Mutating an antibody Fv against a DUF1488 protein

The target was a DUF1488 domain-containing protein from Burkholderiaceae, possibly one domain of a longer chain.

Target sequence: MDASFQISDAQSPTLGDYLSFTITDGAVTVPGRISGTALAVLSPDLDRETAFEANRERIRKAAFEMRRINPGLDMINLGSDNFSS

Starting antibody Fv: VH: QVQLVQSGAEVKKPGSSVKVSCKASGGTFRTRGISWVRQAPGQGLEWMGGISPIDGKTNYAQKFQGRVTITADESTSTAYMELSSLRSEDTAVYYCARGDRGDYFGSDYFDSGMDIWGQGTTVTVSS VL: QSALTQPASVSASPGQSITISCTGTSSDIWLLAFISWYQQHPGKAPKLLIFDVTNRPSGVSHRFSGSKSGNTASLTISGLQAEDEADYYCASDDSSFREVFGTGTKVTVL

Predicted structure:
Amino acid sequence: MDASFQISDAQSPTLGDYLSFTITDGAVTVPGRISGTALAVLSPDLDRETAFEANRERIRKAAFEMRRINPGLDMINLGSDNFSS
Amino acid sequence: QVQLVQSGAEVKKPGSSVKVSCKASGGTFRTRGISWVRQAPGQGLEWMGGISPIDGKTNYAQKFQGRVTITADESTSTAYMELSSLRSEDTAVYYCARGDRGDYFGSDYFDSGMDIWGQGTTVTVSS
Amino acid sequence: QSALTQPASVSASPGQSITISCTGTSSDIWLLAFISWYQQHPGKAPKLLIFDVTNRPSGVSHRFSGSKSGNTASLTISGLQAEDEADYYCASDDSSFREVFGTGTKVTVL
């Protein structure tokens, strides 16, 4: 995975059950979200923000894979299916 | 089917405070994810603040920071919005709305917008 | 300080289609990423029509559709009906995750 591909720290929204972050892919930035359900799959006993930090590299890799498979998407939504393997 | 029922209309003097309640009935309710939106006569919608469904912390629109306090009581399924130092331009209808999880996404849960709204509470500020 | 601009009014005859635009500033990449649309009839609370740019809540007519291109989101109402006469608002989080409503559009059915 290219070092120019990065994700930001997570931010808590006021609406919904997810965390948001920014994906940087070279010169391009794309908004991203990870569902509360996905975070519970990754770390079932952690609060959402702690789960994100504990799984940051898995989340970064899932975001990279979504960009690779779907390069035309304007935003990336990571659900539980992105981590089910 | 969840309903949000707000307290009745209020007439207030400038410099006073108002506290509007928003009580859920029917179905499952969490005070996390409640937002408050106001609408002055003939004007658009203006978000005031809300309670994050993630960490339970409040987030306020910059315009209202320092004057608005949003609280909740889970034991009564009631959220509250208190606006202090009232002025005539605070005359508006005040809505509460649910902005957290719905069943719209199947197994995964993302932003659902504000899907359930209270009936509104008219607050009139006049001398 | 709304950063989402809508036309003040749009009108059309029954059966026609209309499109309502919602334009954000290019300096806030988060604005419009997760846009929602609300319908409001006079004296009533707003009703959610569209969330996450394109998704309809259960019970919302398929005549309402959302889209986005660049820094502009759009709500399209096809097969316009008398009950569609209302005010329409877009909304999105800003970069500080505070909700921002658009300026509003009055739809008139001729």

The site comprised a loop from Gln11 to Asp17, strand residues including Tyr18, Arg33 and Ser35, and neighbouring helices and loops. Numbering is sequential along each chain. Binder residues are always marked heavy or light; all others belong to the target. Nothing was measured experimentally, and both structures and binding effects are computational predictions.

1. Heavy G50A/G113N replaced two glycines, the first grazing Thr14 and the second lacking steady contact. The pair was predicted to bind less well than the starting design and was dropped. No reliable pose emerged; perhaps one position had no room for a side chain.

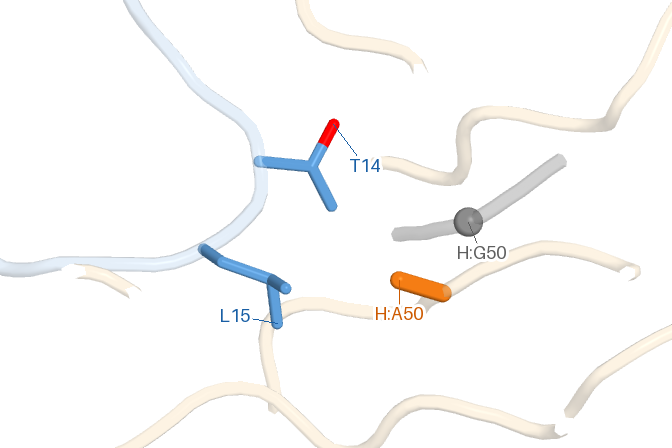
Heavy G50A near Thr14 and Leu15, with the old side chain gray, the new orange and target residues blue. Each close-up shows one of several predicted models, with close polar atoms joined by dashes; the discussion ignores those that don't recur across predictions.

2. Heavy S35D and light F97L changed a serine brushing Thr14 and Leu15, and a phenylalanine that packed on Gln11, Pro13 and Ser20 and hydrogen-bonded through its backbone to Thr14. They improved predicted binding and gave the new working design. Heavy Asp35 hydrogen-bonded to Thr14 and packed on Leu15, while light Leu97 lost the backbone bond but added Ser12. Either may have fitted the loop better.

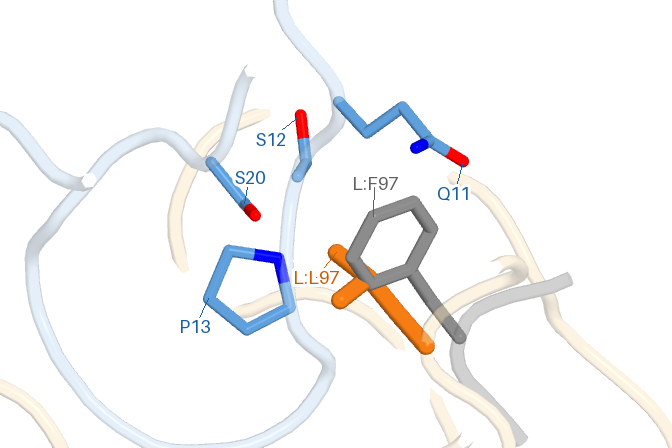
Light F97L with Gln11, Ser12, Pro13 and Ser20.

3. Heavy K57F/F110I altered a lysine grazing Glu49 and a ring lying across Tyr18, Arg33, Ile34, Ser35, Asn77 and Leu78. The binding outlook was strongly negative, and both were discarded. No dependable pose was found, but branched isoleucine plausibly could not cover the strands as a flat ring did.

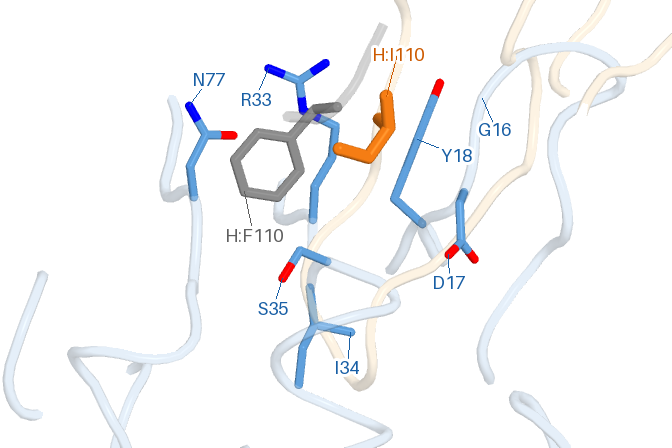
Heavy F110I, laid onto the earlier pose, near Tyr18, Arg33, Ile34, Ser35 and Asn77.

4. Heavy Y109D/G113S changed marginal contacts, the tyrosine's with Asp17 and Ser35 and the glycine's with Leu15. The pair seemed to help modelled binding and was kept. Both new residues also only skimmed the target, so contacts did not explain the gain.

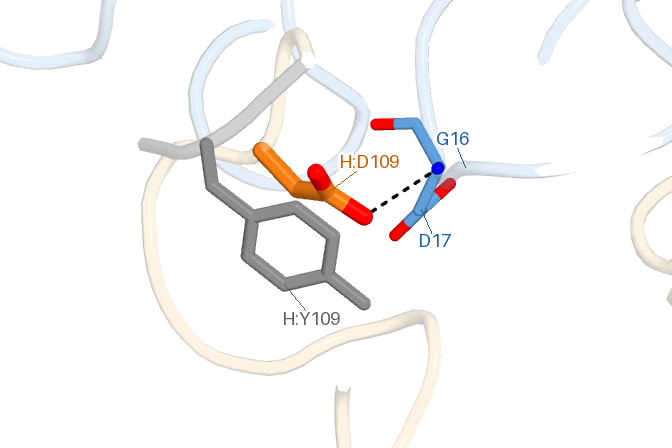
Heavy Y109D beside Gly16 and Asp17.

5. Heavy G99S and light W30L replaced a glycine grazing Leu15 and a tryptophan resting on Phe21, Thr22 and Pro31. With these in place, the binder was predicted to fall far short of the working design, which stayed. The pose was uncertain; losing the broad indole or crowding the heavy CDR-H3 base could have been responsible.

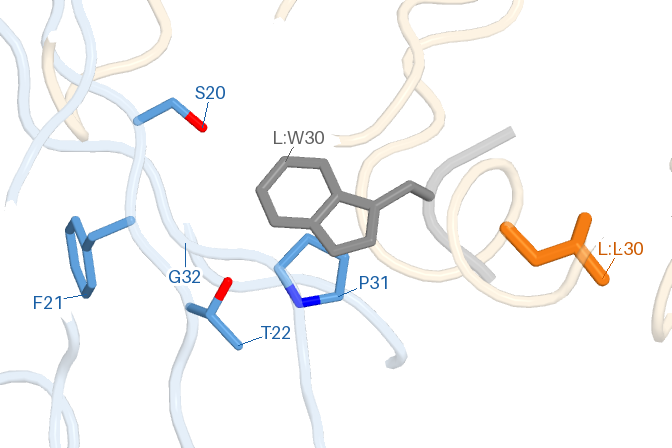
Light W30L, laid onto the earlier pose, near Phe21, Thr22 and Pro31.

6. Heavy P53G came with light D52Y/L97Y. The proline had packed on Thr14, the aspartate had no steady partner, and the leucine covered Gln11, Ser12, Pro13 and Ser20. The working design remained the better predicted binder. Light Tyr52 reached Met75 and Asn77, but heavy Gly53 only grazed Thr14, light Tyr97 lost Ser12 and Pro13, and light Ser95 lost its backbone bond to Gln11. The looser hold on this loop probably outweighed the gains.

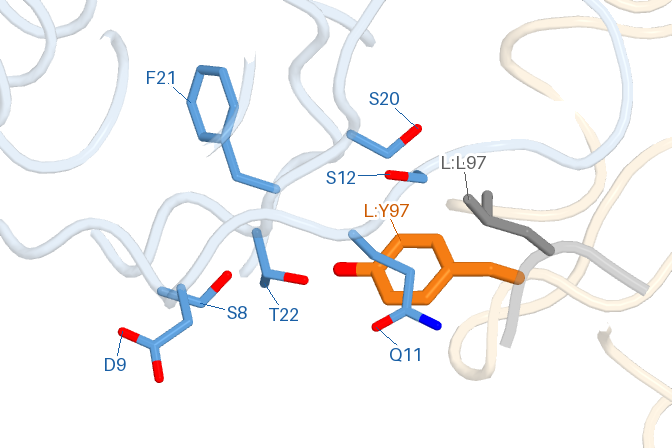
Light L97Y near Gln11, Ser12 and Ser20.

7. Heavy P53Y and light F34Y/D52E changed the same proline and aspartate, plus a phenylalanine on Arg33 and Met75. They strengthened predicted binding and were carried forward. Light Glu52 formed a salt bridge with Arg33, presumably through its longer reach, as light Asp93 lost one. Light Tyr34 kept the old packing. Heavy Tyr53 made no steady contact, but heavy Arg32 settled onto Leu15, Gly16 and Asp17.

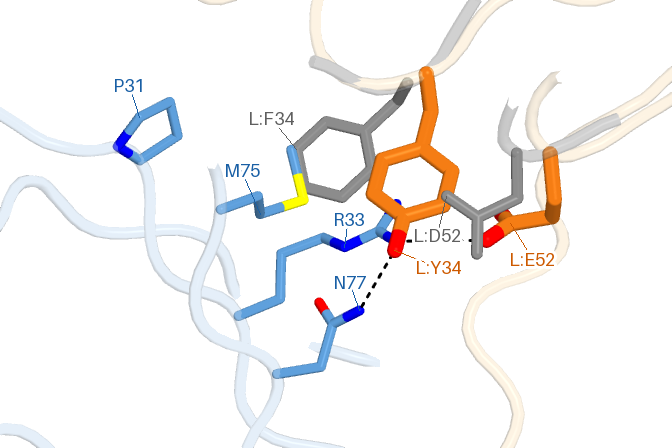
Light F34Y/D52E with Pro31, Arg33, Met75 and Asn77.

8. Heavy R32N/I51L and light E52T replaced that arginine, an isoleucine grazing Thr14, and the glutamate paired with Arg33. The binding outlook was about neutral, and the working design stood. Heavy Asn32 retained only Gly16, heavy Leu51 still grazed Thr14, and light Thr52 packed on Met75. Light Asp93 regained the Arg33 salt bridge, possibly compensating.

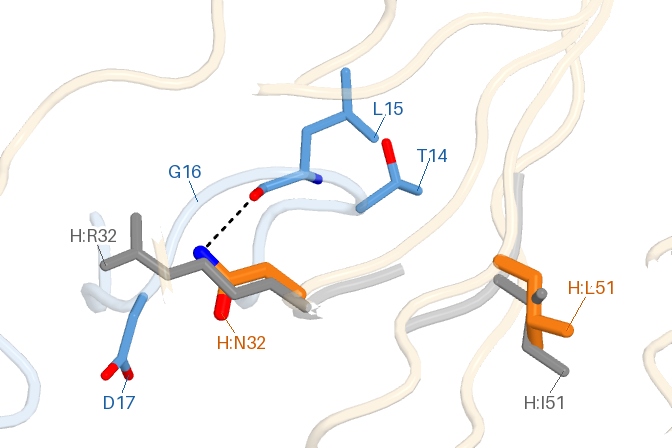
Heavy R32N/I51L beside Thr14, Leu15, Gly16 and Asp17.

9. Heavy T58P and light Y34P replaced a threonine without steady contact and the tyrosine on Arg33 and Met75. They seemed to hurt modelled binding and were set aside. Light Pro34 merely brushed Arg33, and heavy Pro58 gained no partner. Proline also constrains the backbone, so either mutation could have been the cause.

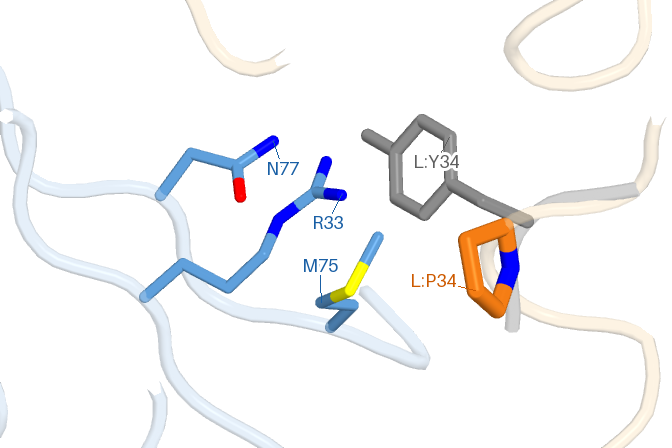
Light Y34P near Arg33, Met75 and Asn77.

10. Heavy I51S and light A33L changed the isoleucine near Thr14 and an alanine against Met75. This binder greatly underperformed the working design in the prediction and was dropped. Light Leu33 added Pro31 and Asp74, and heavy CDR-H2 gained hydrogen bonds, but heavy Arg32 left the target loop. Removing a normally buried isoleucine may have unsettled the binder.

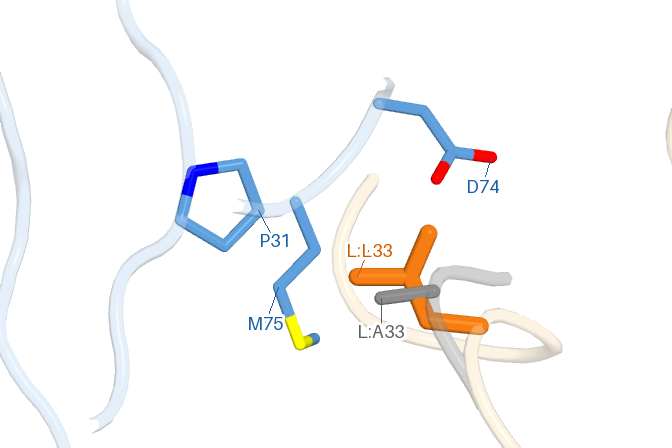
Light A33L with Pro31, Asp74 and Met75.

11. Heavy D109Q and light L97I replaced an aspartate skimming Asp17, Tyr18 and Ser35, and the leucine spanning Gln11, Ser12, Pro13 and Ser20. The working design was expected to bind better and was retained. Heavy Gln109 stayed peripheral, and light Ile97 lost Ser20, suggesting that side-chain shape mattered there.

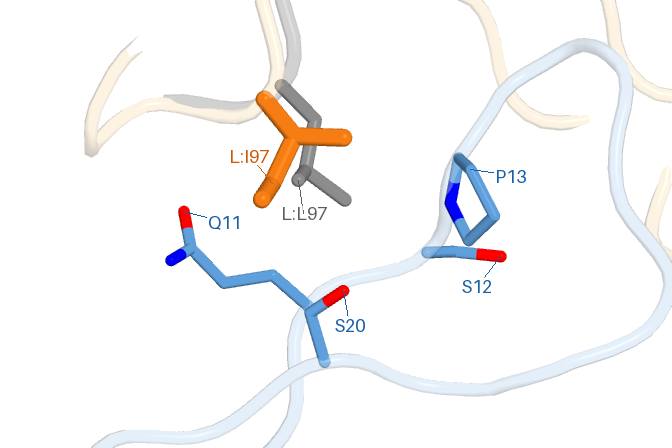
Light L97I with Gln11, Ser12, Pro13 and Ser20.

12. Heavy R32Q/G33M/D55N altered the arginine on Leu15 to Asp17, a glycine grazing Thr14 and Leu15, and an aspartate bonded to Ser12 and Arg48. They sharply weakened predicted binding and were discarded. Heavy Gln32 lost steady contact, heavy Met33 added none, and heavy Asn55 switched to Glu49. Salt bridges to Arg48, Glu49 and Arg33 all disappeared, probably contributing to the decline.

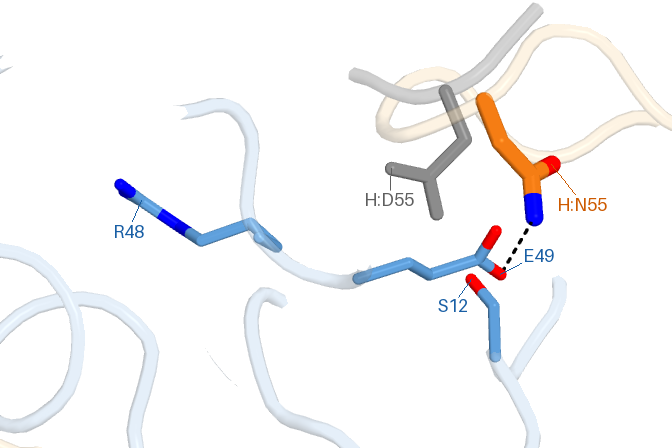
Heavy D55N with Ser12, Arg48 and Glu49.

13. Heavy F110M/S112I changed the ring on the strands and a serine that touched Leu15 and hydrogen-bonded to Tyr18. The binding outlook was very poor, and neither was kept. Heavy Met110 lost Ile34, while heavy Ile112 preserved the packing without the hydrogen bond. The patch seemed to prefer a ring and a hydroxyl, though their effects were not separated.

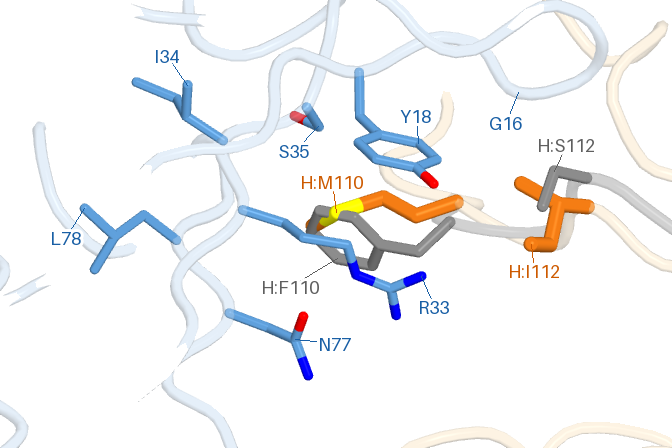
Heavy F110M/S112I near Tyr18, Arg33, Ile34, Ser35 and Asn77.

14. Heavy G50S and light Y34L replaced the glycine near Thr14 and the tyrosine on Arg33 and Met75. They appeared to hurt modelled binding badly and were dropped. Light Leu34 kept both contacts, but heavy Asp35 lost its Thr14 bond and heavy Arg32 lost Leu15 and Gly16. Heavy Ser50, now grazing Leu15 too, may have crowded the loop.

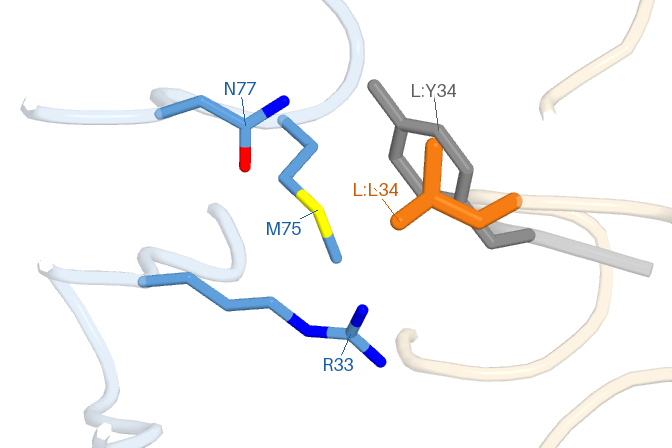
Light Y34L near Arg33, Met75 and Asn77.

15. Heavy D115A and light Y34P changed an aspartate without steady contact and that same tyrosine. The binder was predicted to outperform the working design and replaced it. Heavy Ala115 found no partner, light Pro34 only brushed Arg33 and Met75, and heavy Phe110 lost a backbone bond to Arg33, so contacts offered no explanation. Given trial 9, the accompanying heavy mutation apparently tipped the balance each time.

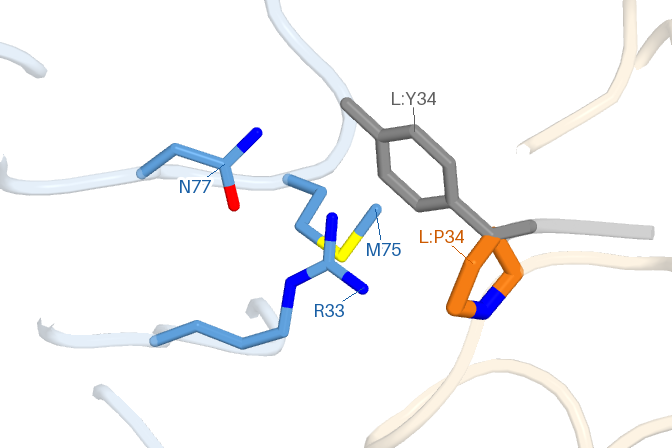
Light Y34P beside Arg33, Met75 and Asn77.

16. Heavy G50L/R98Y/D108H altered residues grazing Thr14 and Leu15, plus an aspartate that hydrogen-bonded to Ser35 and Ser80 and packed on Thr37 and Gly79. The working design stayed, as by far the better predicted binder. No credible pose emerged; added bulk and the loss of a well-placed carboxylate were both plausible causes.

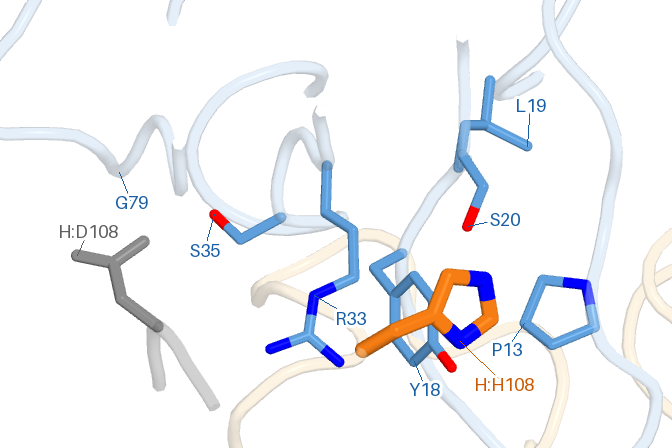
Heavy D108H, laid onto the earlier pose, near Tyr18, Arg33, Ser35 and Gly79.

17. Heavy I34L and light L32M replaced an isoleucine brushing Leu15 and a leucine without steady contact. They had little effect on predicted binding and were not adopted. Heavy Leu34 grazed Thr14 and Leu15, and light Met32 remained unengaged, so these conservative swaps probably changed little.

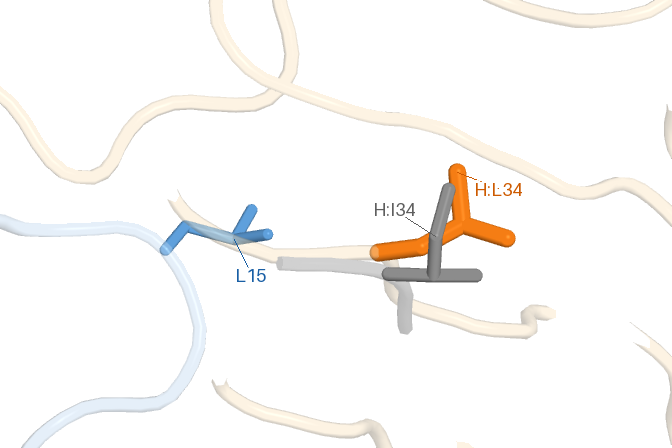
Heavy I34L near Leu15.

18. Heavy K57H/Y104R changed a lysine now salt-bridged to Glu49 and a tyrosine skimming Asp17. The binding outlook was roughly neutral, leaving the working design unchanged. Heavy His57 only grazed Ser12, and heavy Arg104 had no steady contact, suggesting that the Glu49 bridge was dispensable.

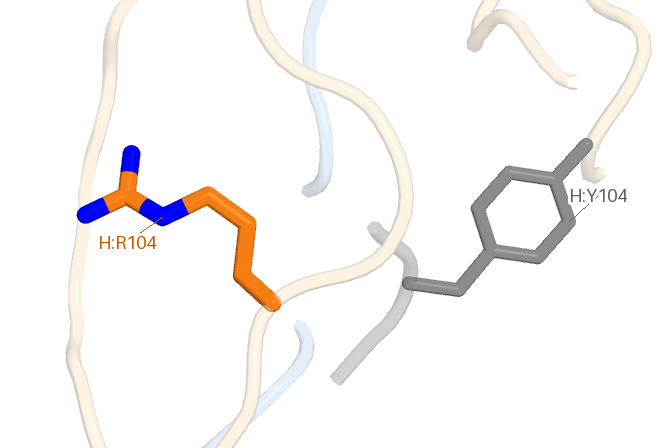
Heavy Y104R, with the old binder laid onto the new pose and no target residue close enough to draw.

The best design came from trial 15, carrying heavy S35D/P53Y/Y109D/G113S/D115A and light F34P/D52E/F97L. It was predicted to bind far better than the start, with a confidently modelled interface.

Final sequence: VH: QVQLVQSGAEVKKPGSSVKVSCKASGGTFRTRGIDWVRQAPGQGLEWMGGISYIDGKTNYAQKFQGRVTITADESTSTAYMELSSLRSEDTAVYYCARGDRGDYFGSDDFDSSMAIWGQGTTVTVSS VL: QSALTQPASVSASPGQSITISCTGTSSDIWLLAPISWYQQHPGKAPKLLIFEVTNRPSGVSHRFSGSKSGNTASLTISGLQAEDEADYYCASDDSSLREVFGTGTKVTVL

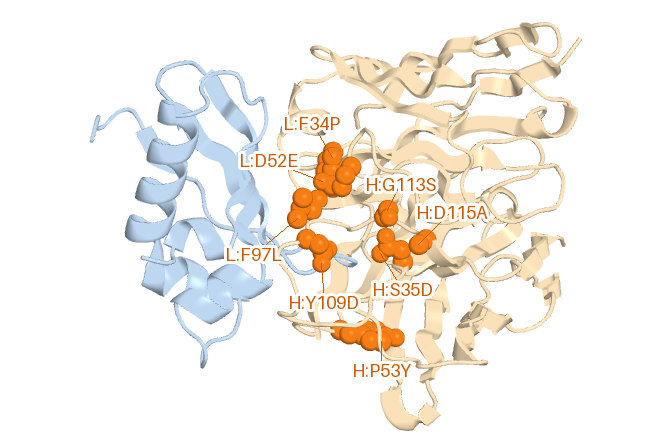
The final complex, with the target pale blue, the binder pale orange and side chains differing from the start as orange spheres.

Mutations always came in groups, so individual preferences remain inferences. Along the target loop, the predictions favored leucine at light 97 over Gln11 to Pro13 and Ser20, and aspartate at heavy 35 bonding Thr14. On the strands and beside them, they favored an aromatic ring at heavy 110, a hydroxyl at heavy 112 for Tyr18, and a carboxylate at heavy 108 for Ser35 and Ser80. Acidic partners suited the target's arginines: heavy Asp55 for Arg48, and light Glu52 or Asp93 for Arg33.

The predictions argued against enlarging heavy Gly50, Gly33 or Gly99, putting serine at heavy 51, or giving up the rings of heavy Phe110 and light Trp30. Extra contacts at the rim did not rescue designs that loosened their hold on the Gln11 to Asp17 loop.